# A helical minibinder on the strands of a ferredoxin

The surface this binder covers is a patch of β-strands and adjoining loops on a bacterial 2Fe-2S ferredoxin. Hydrophobic side chains fill its middle, and polar and acidic ones line its rim.

Target sequence: MPQLIILPHEELCPEGVVIEVEKGISVCNALLANDIEIEHACEMSNACTTCHIYVREGFDSIAESDETEDDLLDKAWGLDPDSRLSCQAIVDNADLVIEIPKYTINQVSENH

Starting minibinder, 88 residues: QHYGADLSMPEMRAFVERHAREMLRRYARRNGLSLERELRRHADLWQDFHREMEEGAEAMRRMSLEEIKMLVAIYVLIMIARMERRRQ

Structure prediction before any mutation:
Amino acid sequence: MPQLIILPHEELCPEGVVIEVEKGISVCNALLANDIEIEHACEMSNACTTCHIYVREGFDSIAESDETEDDLLDKAWGLDPDSRLSCQAIVDNADLVIEIPKYTINQVSENH
Amino acid sequence: QHYGADLSMPEMRAFVERHAREMLRRYARRNGLSLERELRRHADLWQDFHREMEEGAEAMRRMSLEEIKMLVAIYVLIMIARMERRRQ
């Protein structure tokens, strides 16, 4: 089973955590199932940036982002080349190293 | 105030070792394990940890102590992940 290594995040998991997940779950759902309460304001509908993460290892194992995700990511706080929306990042065969950003920008309330 | 350059190399090694052992001790307690037995069982992983920390020592001089703690935590988490995989 793939492992997610969740890097330390002051509010959500101060010491980090290692979780085992099944292939096919989104990173967002894996985090929530393990009590890591990442924001997901649009309920995972690919319409906001609150579930933004960085995939520090295993990035290329995840199916490529689509144009909708890329457009949303352009608005994210702290965008970098490793950025993905965790609700769109589906666990495949590789272990992942995930960093949760310190801040998010809520884009959903104005459109939904 | 406090950067890695403020520590001698022995002090930095002690700081790294102490923080790593604190995390591993909490991990061992959560899982009903003996820390010392786990470190003997996985001596290769513990040796790899020390090797990684030695290879990064010069870079750690330019890091804050809080950044060094985060780096230590990352490598301890990698070690825990590998120990967990061996138990399966």

Every structure here is a computed model, and every binding outcome is inferred from such models rather than measured.

The binder's helix 4 lies across the patch. Its A73 rests on target P8, I74 on target L7, and L77 on target I5, P8, G16 and V17. Farther along, binder A81 covers target I5 and V18, while R85 and Q88 reach the polar rim. From helix 1, R26 forms a salt bridge with target E15.

Each candidate adds mutations to the parent, the best binder so far, and is set aside unless it does better.

## The C-terminal end of helix 4

With M23→Q/A81→N/R85→N, the binder's predicted hold on the target loosens greatly. The model cannot place this candidate reliably, so we reason from the parent. There, binder M23 only grazes target E15, but R85 hydrogen-bonds to target Q3 and the M1 backbone and forms a salt bridge with target D95. Asparagine lacks arginine's reach and charge, and at position 81 it would bring a polar amide against hydrophobic side chains.

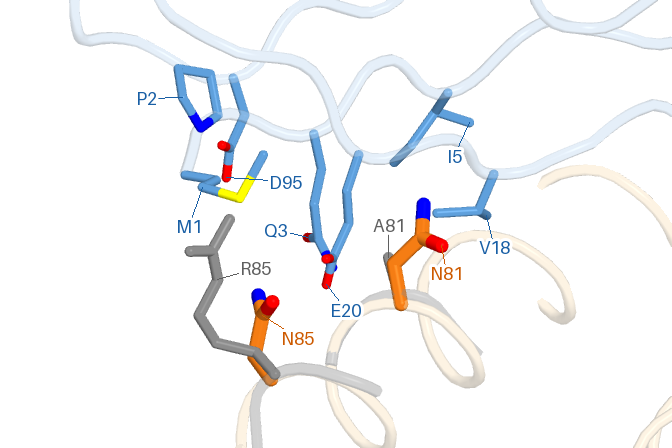
A81→N/R85→N overlaid on the parent's pose, with old side chains gray, new ones orange, and target residues including Q3, I5, V18 and D95 blue. The close-ups each come from a single predicted structure, whose polar contacts are dashed; the text counts only contacts that most of the models share.

M23→S/A81→K/R85→M, when placed in the parent, shifts predicted binding very unfavorably. Again no dependable complex emerges. Methionine is long but cannot pair with target D95, and lysine puts bulk and charge where alanine fits against target I5 and V18. Either could be responsible, and position 23 cannot be excluded.

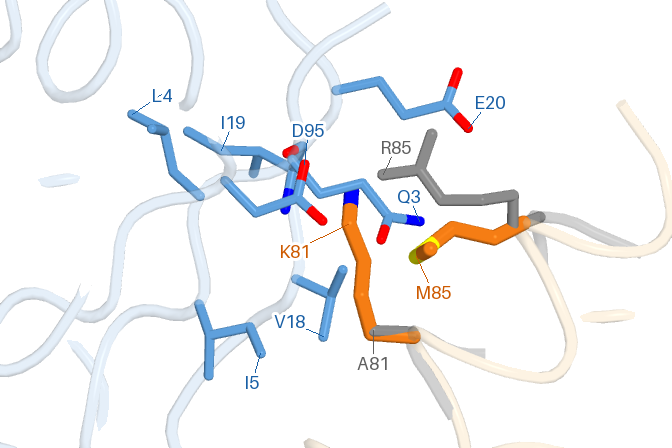
A81→K/R85→M overlaid on the parent's pose, near target Q3, I5, V18 and D95.

## Around target L7 and P8

For R25→E/M70→F/E84→Q, the computed verdict is an improved binder. Binder M70 has no lasting contact, whereas F70 lies against target P8, and aromatic rings often pair well with proline. Position 25 stays off the interface, and Q84 brushes target Q3, V18 and E20. Removing a negative charge near target E20 may also help, so the ring cannot take sole credit. This candidate becomes the parent.

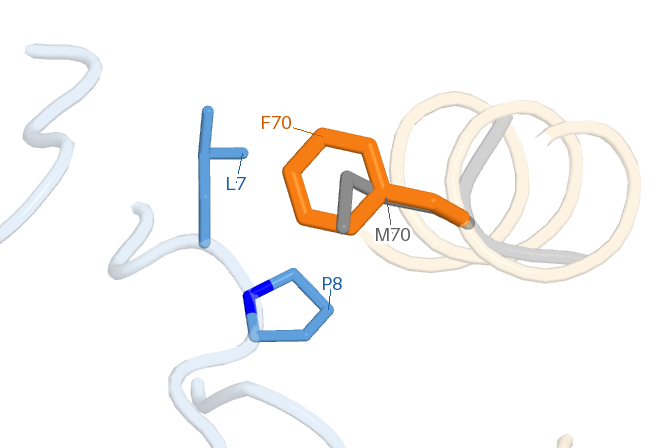
M70→F beside target L7 and P8.

E66→A/F70→I/I74→G appears, in the prediction, to impair binding severely. Its placement on the target is uncertain. Binder E66 has no steady partner to lose, but the other mutations remove the ring on target P8 and the side chain on target L7. Glycine also tends to destabilize helices, which may compound the loss.

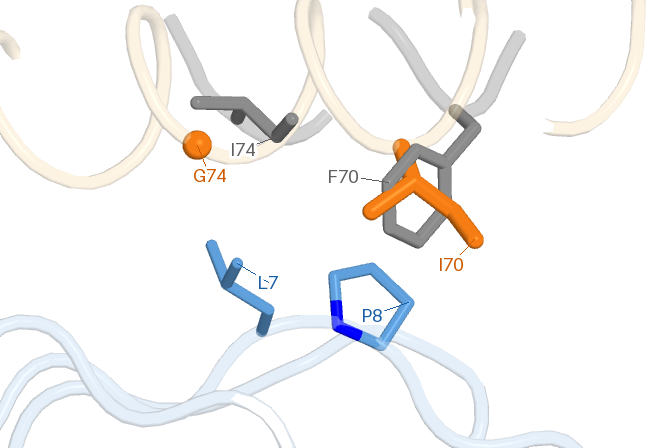
F70→I/I74→G next to target L7 and P8.

## The arginines at the rim

After R26→N/R30→E/R85→W, the binder is expected to show a large loss in affinity relative to the parent. No trustworthy pose is available, but the arginines that pair with target E15 and D95 are both gone. Binder position 30, which skims target E15 in the parent, now carries a like charge. Poorer charge complementarity is a reasonable inference.

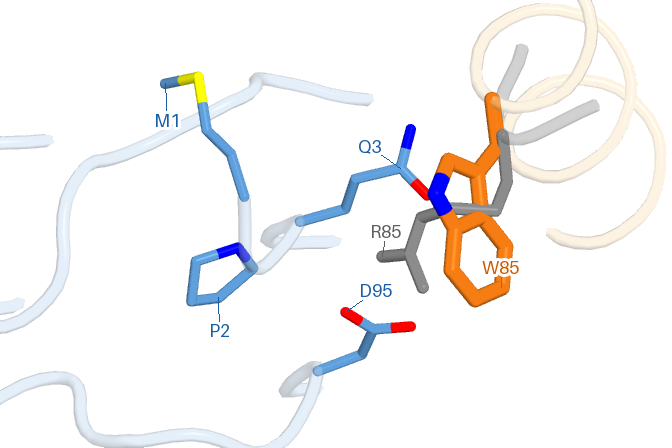
R85→W with target M1, P2, Q3 and D95.

With R85→Y alone, the modelled hold on the target loosens. Tyrosine only grazes target Q3, giving up arginine's packing there, its hydrogen bonds to target M1 and Q3, and its salt bridge with target D95. This single mutation isolates the position: a large side chain with a hydroxyl apparently cannot replace a charged guanidinium that serves several partners at once.

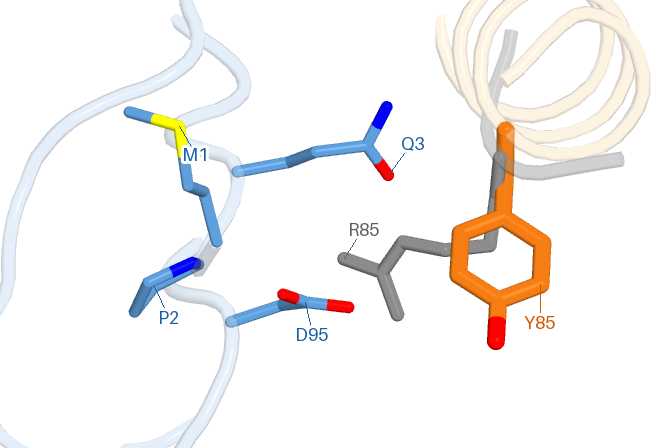
R85→Y with target M1, P2, Q3 and D95.

## The middle of helix 4 and its flanks

Placed in the parent, E36→L/F70→M/I78→E shifts predicted binding very unfavorably. The model settles on no clear complex. In the parent, binder E36 makes no steady contact, F70 rests on target P8, and I78 lightly touches target I5. Since the starting design docks with methionine at 70, suspicion falls mainly on the carboxylate introduced beside hydrophobic target I5.

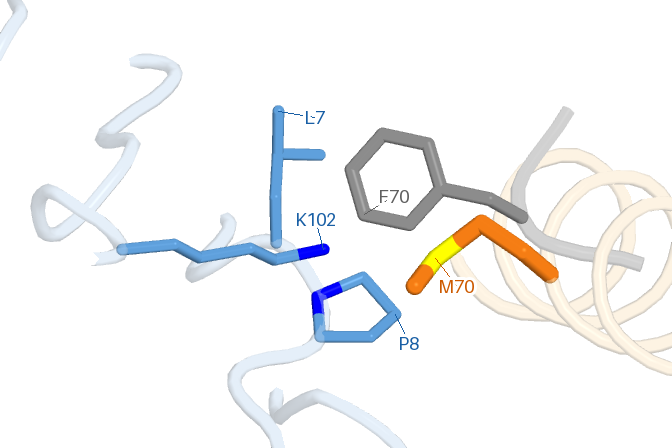
F70→M near target L7, P8 and K102.

For R26→Y/F70→M/L77→M, the computed verdict is a roughly equivalent binder. Y26 leans on target E15 without the salt bridge, and M70 meets target L7 instead of P8. M77 keeps target I5, G16 and V17, exchanging P8 and V18 for L7. Meanwhile binder M23 gains target P8, and binder I78 gains target V97. Gains and losses may cancel, and the parent stays.

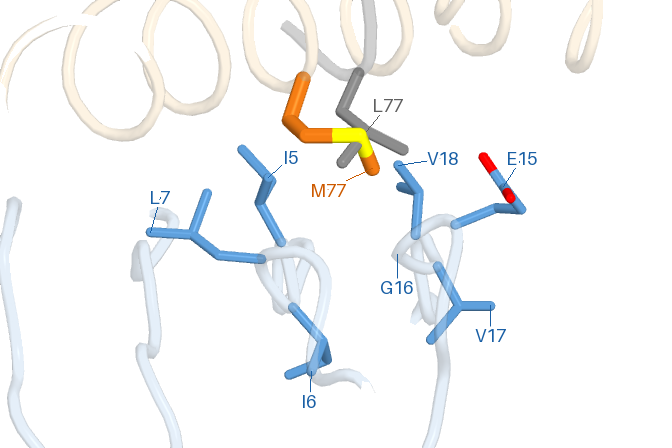
L77→M among target I5, L7, G16, V17 and V18.

I74→W/A81→Y/Q88→D appears to impair modelled binding severely. The docking is unresolved, but the parent suggests possible causes. Large rings replace the smaller side chains fitted against target L7, I5 and V18, and could prop the helix away from the surface. Aspartate also replaces a hydrogen-bond donor to target E20 with a repelling charge.

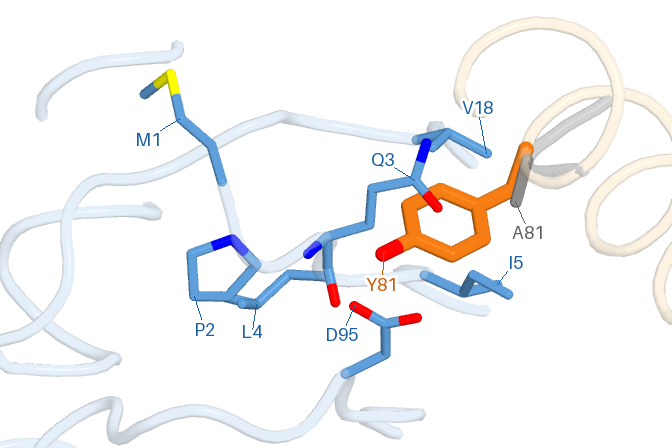
A81→Y overlaid on the parent's pose, near target Q3, I5 and V18.

After I74→K, the binder is predicted to show a large gain in affinity over the parent. Lysine keeps isoleucine's contact with target L7 and adds a salt bridge with target E57. Its hydrocarbon stem and charged tip seem well suited to this boundary between hydrophobic and acidic surface. Elsewhere, binder F70 picks up target E99, and L77 releases target V18. The gain belongs to this one mutation, which is carried forward.

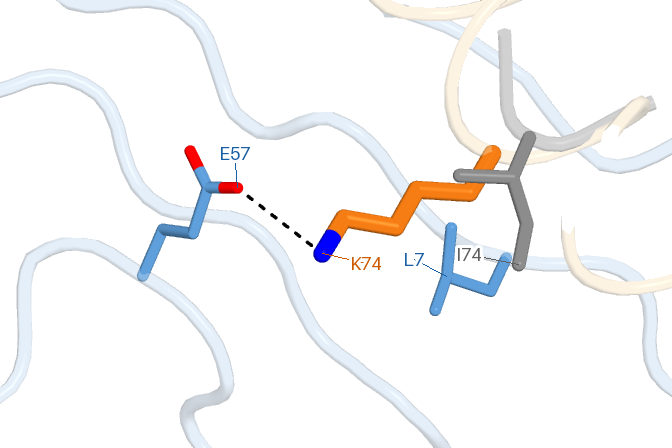
I74→K with target L7 and E57.

With H19→E/A59→E/F70→M, the predicted hold tightens. Neither position 19 nor 59 has a steady target contact before or after, and M70 keeps target L7 while losing the ring's contacts with target P8 and E99. Other binder residues adjust: R30 now packs against target E15, K74 against target E57, and L77 gains target I5 while losing V17. These contacts do not clearly explain the gain or assign it to one mutation. All three pass into the new parent.

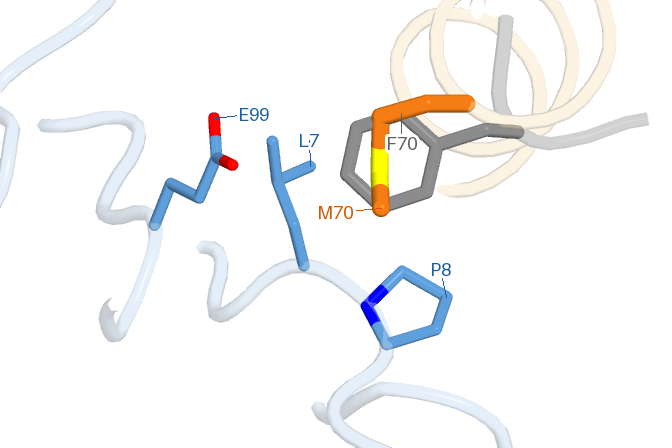
F70→M with target L7, P8 and E99.

## The acidic rim and the hydrophobic center

R30→V/Q84→M/Q88→R, introduced into this parent, shifts computed binding unfavorably. Valine loses the packing and salt bridge that binder R30 makes with target E15. M84 still covers target V18, R88 turns a hydrogen bond with target E20 into a salt bridge, and binder L77 slips off target P8. The new ion pair apparently does not repay the losses.

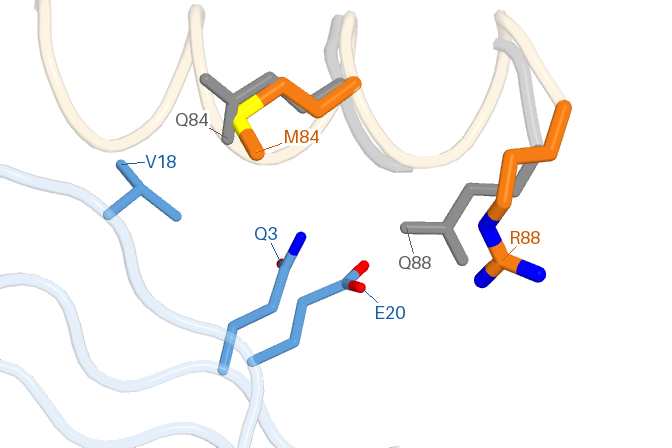
Q84→M/Q88→R beside target Q3, V18 and E20.

For R30→H/L77→Y/Q88→N, the predicted verdict is a badly impaired binder. Y77 keeps target P8 and G16 and hydrogen-bonds to the target E15 backbone, but abandons target I5 and L7. Binder I78 loses target I5 too. The shorter H30 and N88 scarcely reach target E15 and E20, forfeiting a salt bridge and a hydrogen bond. Center and rim both lose contacts, so the cost may be shared.

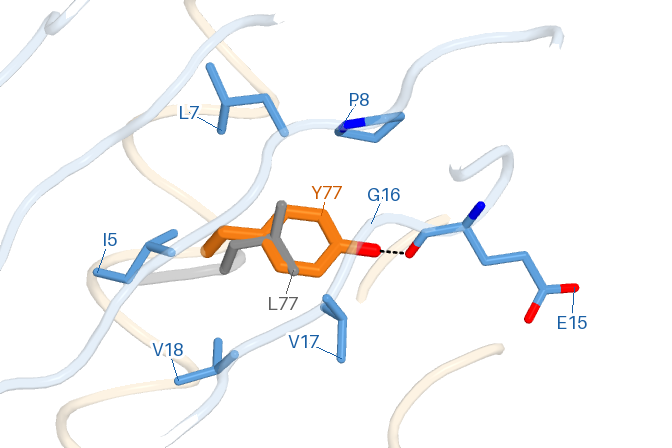
L77→Y among target I5, L7, P8, E15 and G16.

E66→Q/L77→F/R85→P appears, in the model, to impair binding greatly. No convincing arrangement of the two chains results. Proline removes the arginine's links to target M1, Q3 and D95 and probably distorts the end of helix 4. Phenylalanine may also fit the center less well than leucine, though its effect cannot be separated here.

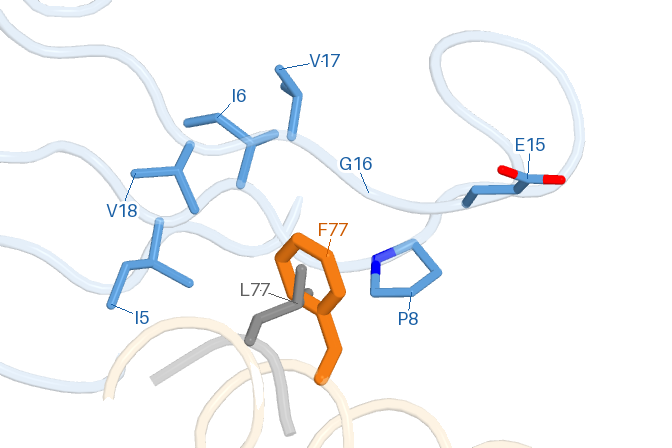
L77→F among target I5, P8, G16, V17 and V18.

After M23→L/R30→K/Y75→W, the binder is expected to lose affinity relative to the parent. L23 makes fuller contact with target E15 than methionine does, while K30 retains the salt bridge there but not arginine's packing. W75 loses tyrosine's faint touch on target E57, and binder L77 leaves target P8. No single cause stands out, but even conservative mutations can evidently disturb contacts elsewhere.

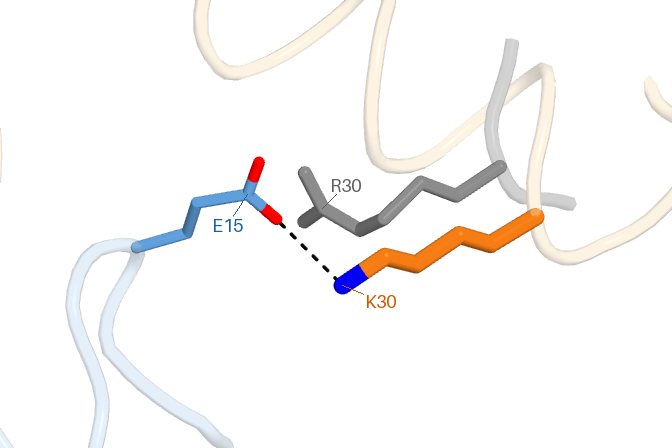
R30→K beside target E15.

With A73→R/Y75→K/A81→L, the computed hold loosens sharply. The binder's position is left in doubt. In the parent, Y75 is peripheral, but A73 sits against target P8 and A81 against target I5 and V18. Leucine is hydrophobic, so any trouble at 81 would probably come from its size, and arginine may crowd position 73 in the same way.

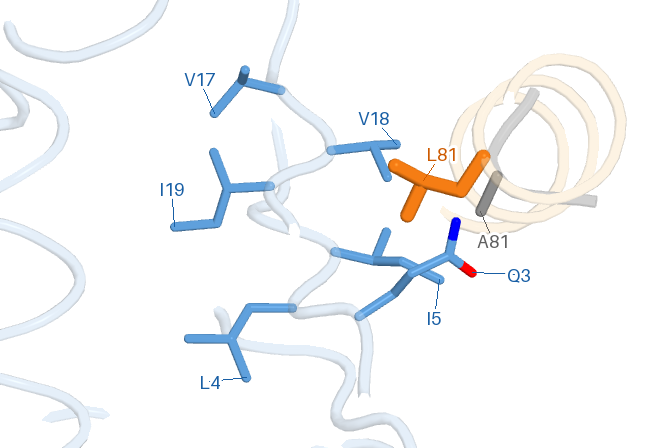
A81→L overlaid on the parent's pose, near target Q3, I5 and V18.

L77→A, placed alone in the parent, shifts predicted binding very unfavorably. Binder L77 spans target I5, L7, P8 and G16, and with only a methyl group there the model finds no reliable complex. Alanine suits helices well, so the likely cause is lost hydrophobic packing at the center of the interface.

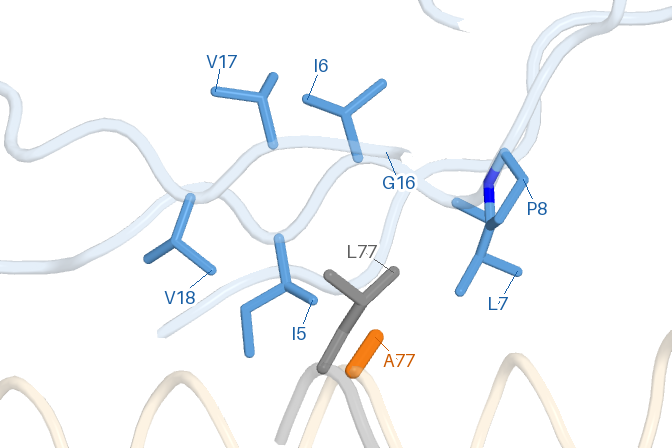
L77→A among target I5, L7, P8 and G16.

## The whole interface

The best design overall is the candidate made by H19→E/A59→E/F70→M, which has a confidently modelled interface and is predicted to bind far better than the start. Its net mutations are H19→E/R25→E/A59→E/I74→K/E84→Q, since position 70 returns to methionine.

Final sequence: QHYGADLSMPEMRAFVEREAREMLERYARRNGLSLERELRRHADLWQDFHREMEEGAEEMRRMSLEEIKMLVAKYVLIMIARMQRRRQ

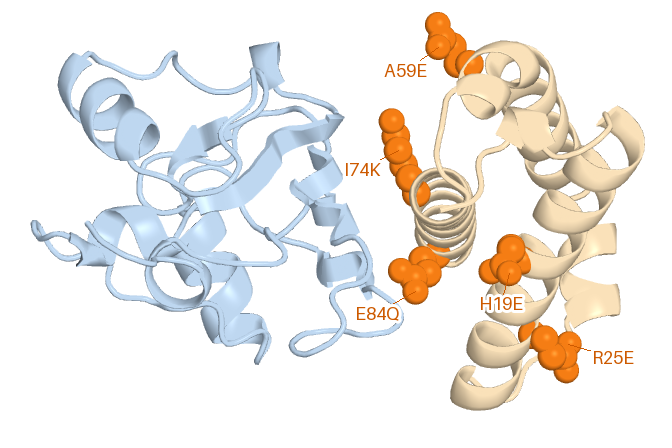
The final complex, with the target pale blue, the binder pale orange, and side chains that differ from the start as orange spheres.

The predictions favor a helix with a closely fitted hydrophobic center and long, positively charged side chains reaching the acidic rim. Single mutations give the firmest evidence. Binder position 77 needs hydrophobic bulk: leucine serves, methionine is tolerated in one combination, and alanine is too small. Position 74 favors lysine, which covers target L7 while pairing with target E57. Position 85 favors arginine, which links target M1, Q3 and D95.

Combined mutations support more tentative advice. The models favor keeping alanine at binder positions 73 and 81, arginine at 30 and probably 26 facing target E15, and a hydrogen-bond donor such as glutamine at 88 for target E20. Position 70 accepts methionine or phenylalanine. Changes to avoid, because they appear only in candidates predicted to bind much less well, include larger side chains at 73 or 81, aromatic rings at 77, glycine or proline in helix 4, and acidic residues at 30, 78 or 88.